Replacements in a nanobody designed against a Benincaseae reverse transcriptase

Target, a reverse transcriptase from Benincaseae (possibly one domain of it): MSCVVQSSLVIEIVRRQSEDINLQKKLEKSKKGLEVEFELRTDRAIVKQGRLCVSNISKLKNAILEEAHSATYTMHPGSTKMYRTLKKTYWWSGMKREIAEYVDRCLICQ

Starting nanobody, numbered sequentially along the chain: QVQLQESGGGLVQAGGSLRLSCAASGNTSSIGGMGWYRQAPGKEREFVAAIYSRGTTLYADSVKGRFTISRDNAKNTVYLQMNSLKPEDTAVYYCASASNHYWGQGTQVTVSS

Computed backbone of the complex, before any changes:
């Protein structure tokens, strides 16, 4: 079951990439050899060095952060561990700082 | 160790409404976001809607404006209000954790023209 069904986050992230002009420009530069960091996967996802690029949409970032920090993690990971885990899968500009800010504002962790 | 139980499916005429419920039991503290997927005969399972621990919601484009996902944390229950139903909405609807580790058994929704 799990191997054939992508999470709701991944589905929405990929759909939003097609509307992200800045990300499309970065992909075009990579195709021309000006930057080699961005690729288009066979499932049409844009990745940066294998990490799924997340558009600058608060709802998407909030959903990712909520899922990573939620009750699924019984220990509520600190910002360093959370970043280390999430960076394996996702990329967006300012990601480390935004994770630190999210953890800092977590009422359960306070 | 989490069990998900859907209810509220059935037969409804086009234009009608249904409300699906998904009750979670067991070690519910391990559940983060929750959502709904659906599968029509001969088609792949597709995402419908999700709600996360702080209330952020996501919807598939095909249901935006017609479906509303909500959660009652006191009851460990997630709801999908489905309005303005179309025959294309006919499917088995599955409740799932957003990680896709836990799934319900599915409930049939049939929309007649």
């Amino acid at each position: 079951m799990s191997c054939v069904v992508q999470s709701s986050l991944v589905i929405e992230i990929v759909r939003r990439q097609s509307e992200d002009i800045n990300l499309q420009k970065k992909l075009e530069k990579s195709k021309k050899g000006l930057e080699v960091e961005f690729e288009l996967r066979t499932d049409r996802a844009i990745v940066k060095q294998g990490r799924l690029c997340v558009s600058n949409i608060s709802k998407l970032k909030n959903a990712i952060l909520e899922e990573a920090h939620s009750a699924t993690y019984t220990m509520h990971p600190g910002s360093t561990k959370m970043y280390r885990t999430l960076k394996k899968t996702y990329w967006w500009s300012g990601m480390k700082r935004e994770i630190a800010e999210y953890v800092d504002r977590c009422l359960i962790c306070q | 160790q989490v069990q998900l139980q859907e209810s509220g499916g059935g037969l409804v005429q086009a234009g009608g409404s249904l409300r699906l419920s998904c009750a979670a039991s067991g070690n519910t503290s391990s559940i983060g976001g929750m959502g709904w997927y659906r599968q029509a005969p001969g088609k792949e399972r597709e995402f419908v809607a999700a709600i996360y621990s702080r209330g952020t919601t996501l919807y598939a484009d095909s249901v935006k404006g017609r479906f509303t996902i909500s959660r009652d944390n006191a009851k460990n229950t997630v709801y999908l209000q489905m309005n303005s139903l179309k025959p294309e909405d006919t499917a088995v609807y599955y409740c799932a954790s957003a990680s896709n580790h836990y799934w319900g058994q599915g409930t049939q929704v049939t929309v007649s023209s």

All structures and binding outcomes described here come from computation, and none has been measured.

Design 1. The nanobody receives S30T in CDR1 and T57Y in CDR2, and the result is a predicted loss against the starting sequence. Both original residues lie at the edge of the interface, S30 grazing target A71 and T57 grazing target K59. The variant cannot be placed on the target with confidence, so it has no new contacts to compare. Tyrosine adds far more bulk than the methyl group gained at position 30, but the two effects cannot be separated. The starting sequence remains the working design.

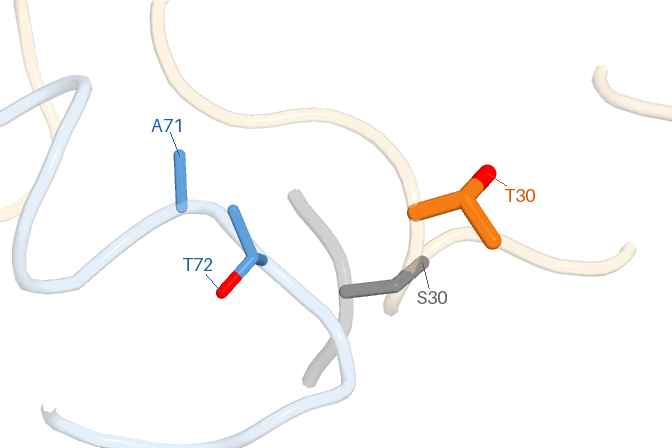
S30T near target A71 and T72, with the old side chain in gray, the new one in orange and target residues in blue. In every panel, a dashed line is a polar contact in that particular model; the text counts only contacts that most of the models share.

Design 2. Y52M, alone in CDR2, gives a predicted loss. Nanobody Y52 hydrogen-bonds to target S8 and packs against target L9, A63, E66 and E67, bridging two helical segments. With methionine there, no reliable binding arrangement emerges. Methionine is hydrophobic but flexible, and probably cannot supply the broad, rigid surface of the ring. Y52 is retained.

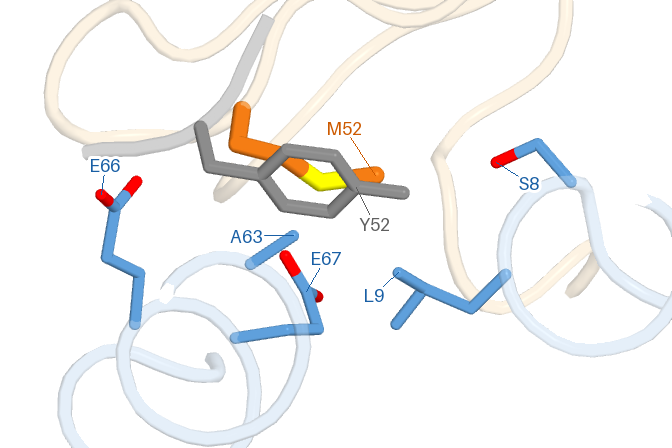
Y52M among target S8, L9, A63, E66 and E67.

Design 3. Pairing G32I in CDR1 with Y52H also leads to a predicted loss. Nanobody G32 only brushes target E67, whereas Y52 is central to the interface, and the position of the variant on the target is uncertain. Isoleucine introduces a branched side chain where there was none, and histidine offers a smaller, more polar ring than tyrosine. Either could be responsible, and neither is kept.

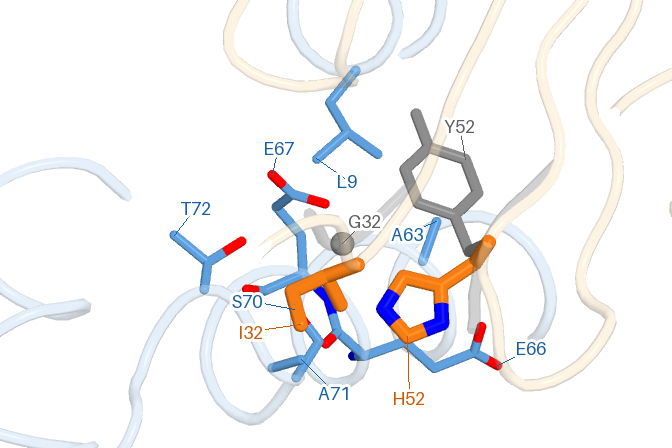
Y52H and G32I overlaid on the earlier design's pose, near target L9, A63, E66, E67 and S70.

Design 4. G32Y is made on its own, and the outcome is a predicted loss. The light touch of glycine on target E67 gives way to a complex too uncertain to interpret. A position with few contacts is evidently not always free to change: there may be no room for a ring beside the target helix, or CDR1 may need a backbone shape that glycine adopts most easily. The working design is unchanged.

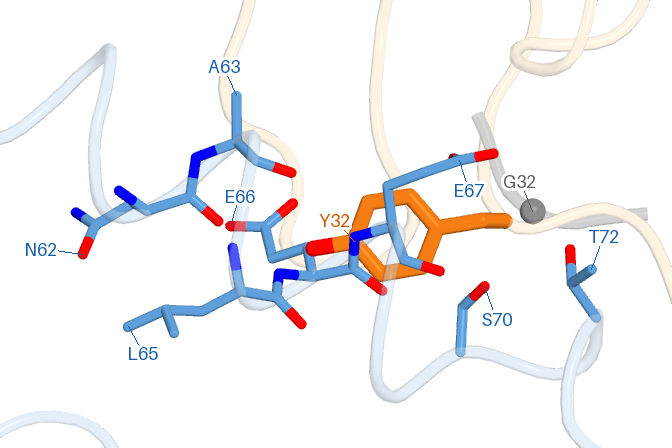
G32Y overlaid on the earlier design's pose, near target A63, E66, E67 and S70.

Design 5. Three replacements, G33T in CDR1 with S53G and T57V in CDR2, together produce a predicted loss. Nanobody G33 makes a backbone hydrogen bond to target E67, while S53 lies loosely against target E66 and S70, and T57 against target K59. No dependable model of the new complex is obtained. A branched side chain at position 33 could obstruct the close approach of the backbone, although the removal of two hydroxyl groups in CDR2 may also matter. All three are discarded.

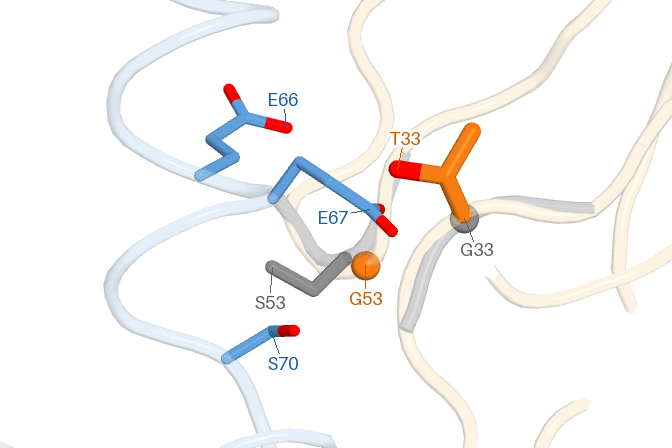
G33T and S53G overlaid on the earlier design's pose, beside target E66, E67 and S70.

Design 6. Y59G, at the end of CDR2, brings a predicted gain. The tyrosine makes only marginal contact with target E12, and the glycine is just as marginal against target E12 and R15. The differences appear in neighboring nanobody residues: framework F47 now packs against target E12, L58 reaches target K59, and framework K64 no longer sits close to the like charges of target R15 and R16. Less favorably, nanobody D61 approaches the similarly charged target E19. Removing the ring may let this stretch settle better against the target. The variant becomes the working design.

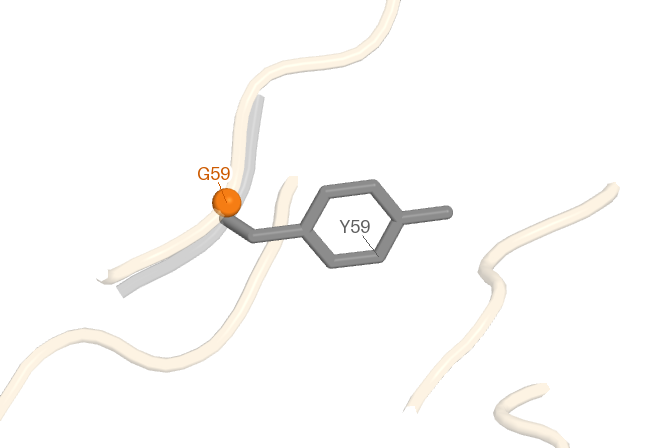
Y59G, with no target residue close enough to be drawn.

Design 7. With S53R and T57Q in CDR2, there is a large predicted loss relative to the new working design. In that design, nanobody S53 hydrogen-bonds to the backbone of target E66, and T57 skims target K59. The variant finds no convincing position on the target. Arginine might seem suited to the nearby glutamates, but it may be too long for a site where serine lies against the helix backbone. The share due to glutamine is unknown, and both replacements are dropped.

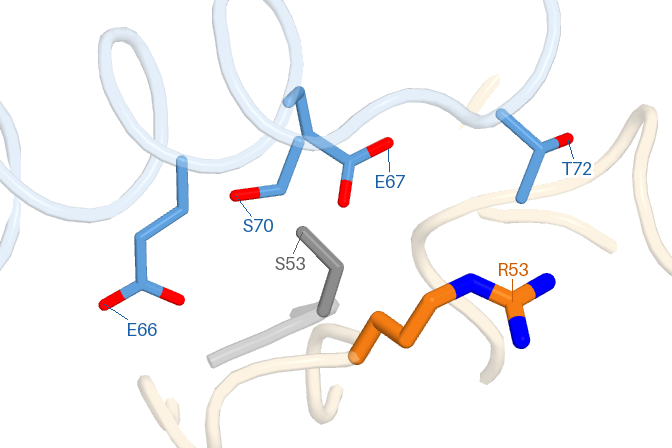
S53R overlaid on the earlier design's pose, near target E66, E67, S70 and T72.

Design 8. The single replacement G32K causes a large predicted loss. Nanobody G32 lies just within reach of target E67, so a lysine could in principle form a salt bridge, yet the modelled complex is unreliable. Branched, aromatic and positively charged residues have now all appeared here in losing designs, the last two as sole replacements. This suggests a constraint of space or loop shape that a complementary charge does not overcome. G32 stays.

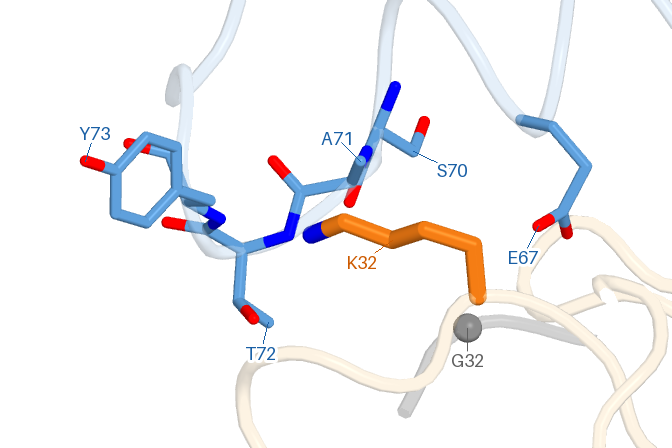
G32K overlaid on the earlier design's pose, near target E67, S70, A71 and T72.

Design 9. For L58Y in CDR2, the outcome is a large predicted loss. Nanobody L58 packs against target E12, K59 and L60, where the two helical segments come together. The tyrosine variant has no well-defined placement. Leucine can nestle against another leucine and the aliphatic portions of charged side chains, and a longer, rigid ring plausibly fits that space less well. The working design keeps L58.

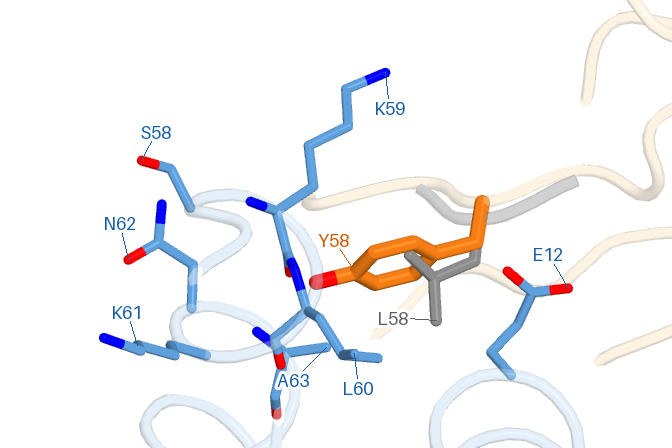
L58Y overlaid on the earlier design's pose, near target E12, K59, L60 and A63.

Design 10. S29N in CDR1 and A98E in CDR3 together yield a predicted gain. Position 29 has no persistent target contact as either serine or asparagine. Nanobody A98 scarcely reaches target S7 and S8, but E98 hydrogen-bonds to both serines and to the backbone of target L9, and packs against target L9 and E67. Meanwhile, nanobody Y52 gives up its packing on target E67. A carboxylate suits the start of a helix, where backbone NH groups lack partners, and this may outweigh the proximity of another glutamate. The contacts point to A98E, though it is not tested alone. Both replacements enter the working design.

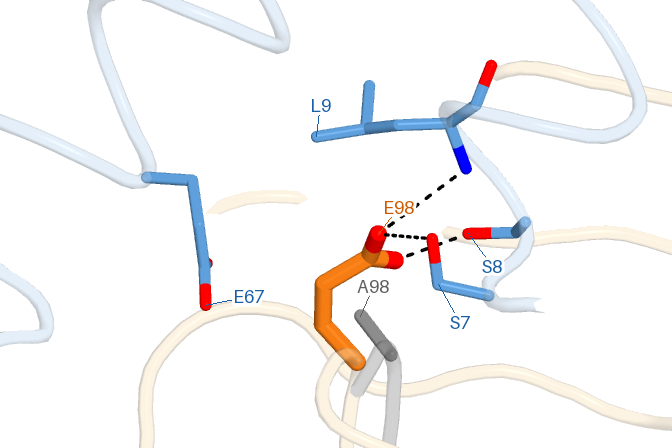
A98E beside target S7, S8, L9 and E67.

Design 11. Combining Y52V and R54I in CDR2 results in a large predicted loss. Beforehand, nanobody Y52 hydrogen-bonds to target S8 and packs on target L9, A63 and E66, while R54 rests against target E66 and bonds to it through the backbone. Afterward, the binding arrangement is unresolved. Valine is probably too short to span the site of the ring, and isoleucine removes a positive charge from an acidic neighborhood. The two effects are not distinguished, and neither replacement is carried forward.

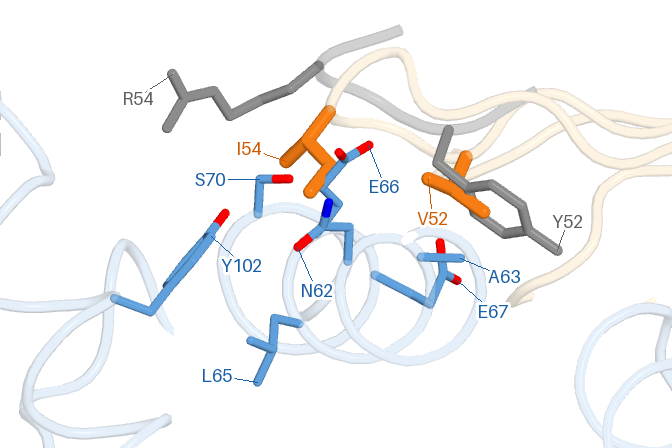
Y52V and R54I overlaid on the earlier design's pose, near target N62, A63, E66, E67 and Y102.

Design 12. Replacing the new CDR3 glutamate, E98L, gives a large predicted loss. Leucine is of similar size and could in principle pack against target L9, but its side chain cannot make the hydrogen bonds to target S7, S8 and the L9 backbone. No trustworthy complex is obtained. The comparison suggests that position 98 contributes through polar bonding more than through filling space. E98 is retained.

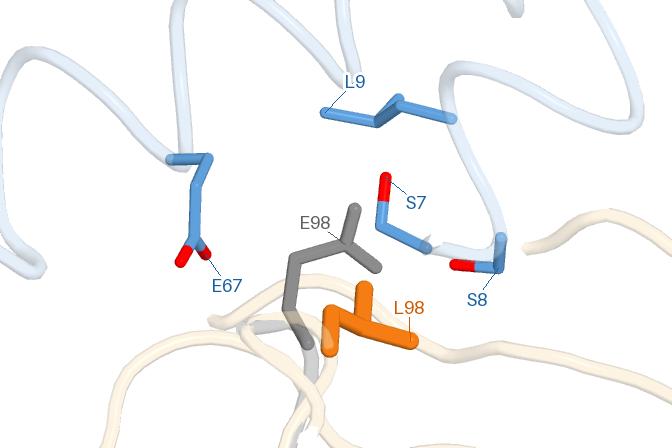
E98L overlaid on the earlier design's pose, beside target S7, S8, L9 and E67.

Design 13. S53T alone in CDR2 leaves predicted binding essentially unchanged. In the current working design, nanobody S53 hydrogen-bonds to target S70, whereas the threonine makes only glancing contact with target E66 and S70. The extra methyl group appears to be tolerated, and that particular hydrogen bond seems to count for little. The replacement is not adopted.

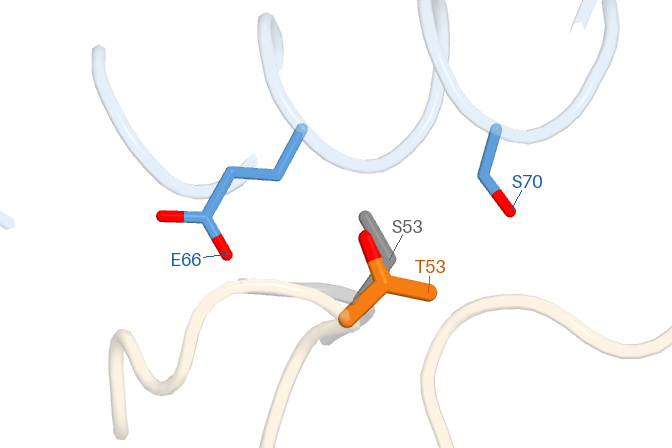
S53T beside target E66 and S70.

Design 14. Y52H returns, this time with L58V, and the pair gives a large predicted loss. Nanobody Y52 and L58 between them cover target S8, L9 and E12 on one helical segment and K59, L60, A63 and E66 on the other. The variant cannot be positioned reliably. Both side chains become smaller, which may leave this central surface underfilled, although neither replacement is isolated. The working design stands.

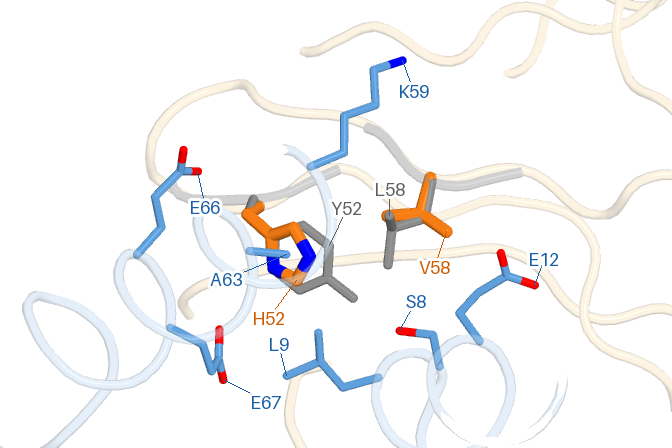
Y52H and L58V overlaid on the earlier design's pose, near target S8, L9, E12, K59, A63 and E66.

Design 15. Y52F and S53T in CDR2, together with N100L in CDR3, deliver a predicted gain. Nanobody F52 lacks the hydrogen bond to target S8 but keeps the packing on target L9, A63 and E66 and recovers that on E67. The six-membered ring thus seems more important than the hydroxyl. T53 here both hydrogen-bonds to target S70 and packs against it. Nanobody N100 bonds to the backbone of target V5 and Q6, and L100 trades those bonds for packing along V5, Q6 and S7 in the same loop. Elsewhere, nanobody L58 and E98 gain packing on target S8, while F47, T56 and L58 lose it on target E12, N62 and K59, respectively. Because S53T alone is neutral, the gain probably involves Y52F, N100L or the combination. All three join the working design.

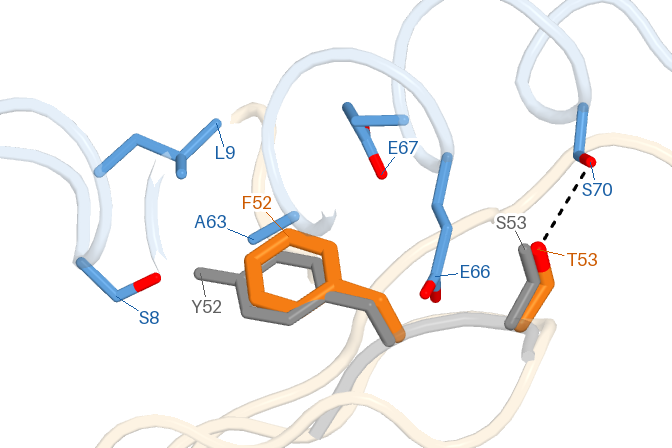
Y52F and S53T near target S8, L9, A63, E66, E67 and S70.

Design 16. G33S in CDR1 with R54I in CDR2 incurs a large predicted loss. Nanobody G33 and R54 make backbone hydrogen bonds to target E67 and E66, respectively, and R54 also packs on E66. The variant's placement is too uncertain to show what becomes of these contacts. Backbone bonds do not require a particular side chain, but new side chains may disturb the loop geometry that supports them. Neither position is ever changed alone, so the cause remains open. Both replacements are rejected.

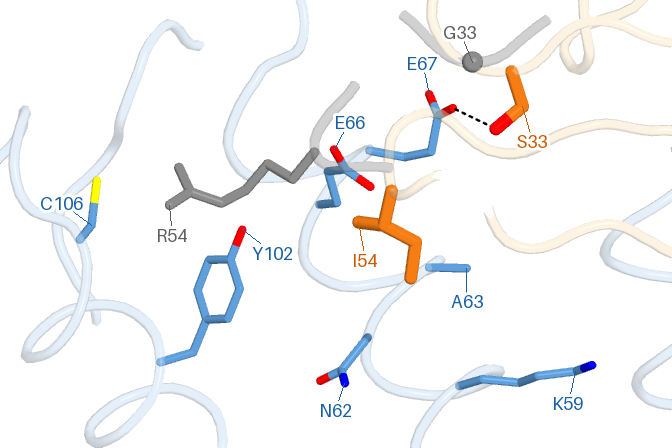
R54I and G33S overlaid on the earlier design's pose, near target A63, E66, E67 and Y102.

The best design overall is design 15, which carries S29N, Y52F, S53T, Y59G, A98E and N100L. It represents a large predicted gain over the starting nanobody, with moderate confidence in the modelled interface.

Final nanobody: QVQLQESGGGLVQAGGSLRLSCAASGNTNSIGGMGWYRQAPGKEREFVAAIFTRGTTLGADSVKGRFTISRDNAKNTVYLQMNSLKPEDTAVYYCASESLHYWGQGTQVTVSS

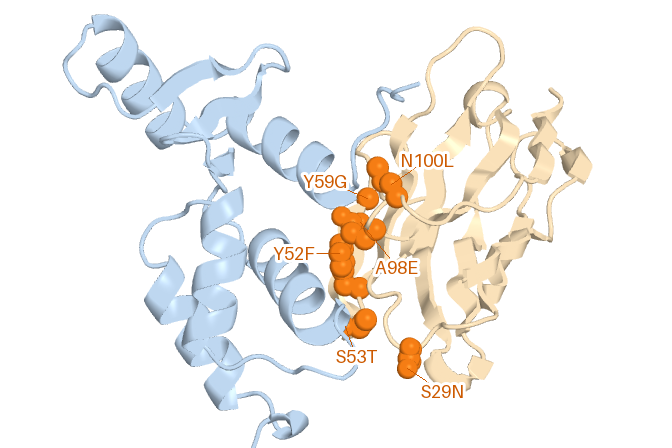
The whole final complex, with the target in pale blue, the nanobody in pale orange and side chains that differ from the start as orange spheres.

For this target, the predictions favor a binder that spans the helical surfaces around S8 to R15 and K59 to S70 and covers the loop at V5 to S7. On the nanobody, the preferred residues are a six-membered aromatic ring at 52, against target L9, A63, E66 and E67, and leucine beside it at 58. Glutamate at 98 supplies hydrogen bonds at the start of the target helix containing S8 and L9. Serine or threonine suits position 53, glycine is favored over tyrosine at 59, and leucine at 100 fits along the target loop, though its separate contribution is unknown.

The supporting contacts come from nanobody G33, R54 and T56 bonding to target E66 or E67, and from the T57 backbone bonding to target K59. Framework Y37, R45, F47 and W103 cover target V5, S8 and I11, and D61 forms a salt bridge with target R15. Two like-charge approaches are present in the final model, nanobody D61 near target E19 and nanobody K64 again near target R15 and R16, and neither is tested by replacement.

The predictions argue most directly against bulky side chains at nanobody position 32, methionine at 52, tyrosine at 58 and leucine at 98. Histidine or valine at 52, glycine or arginine at 53, valine at 58 and any tested change at 30, 33, 54 or 57 appear only in combinations with predicted losses, so they call for caution without being individually ruled out.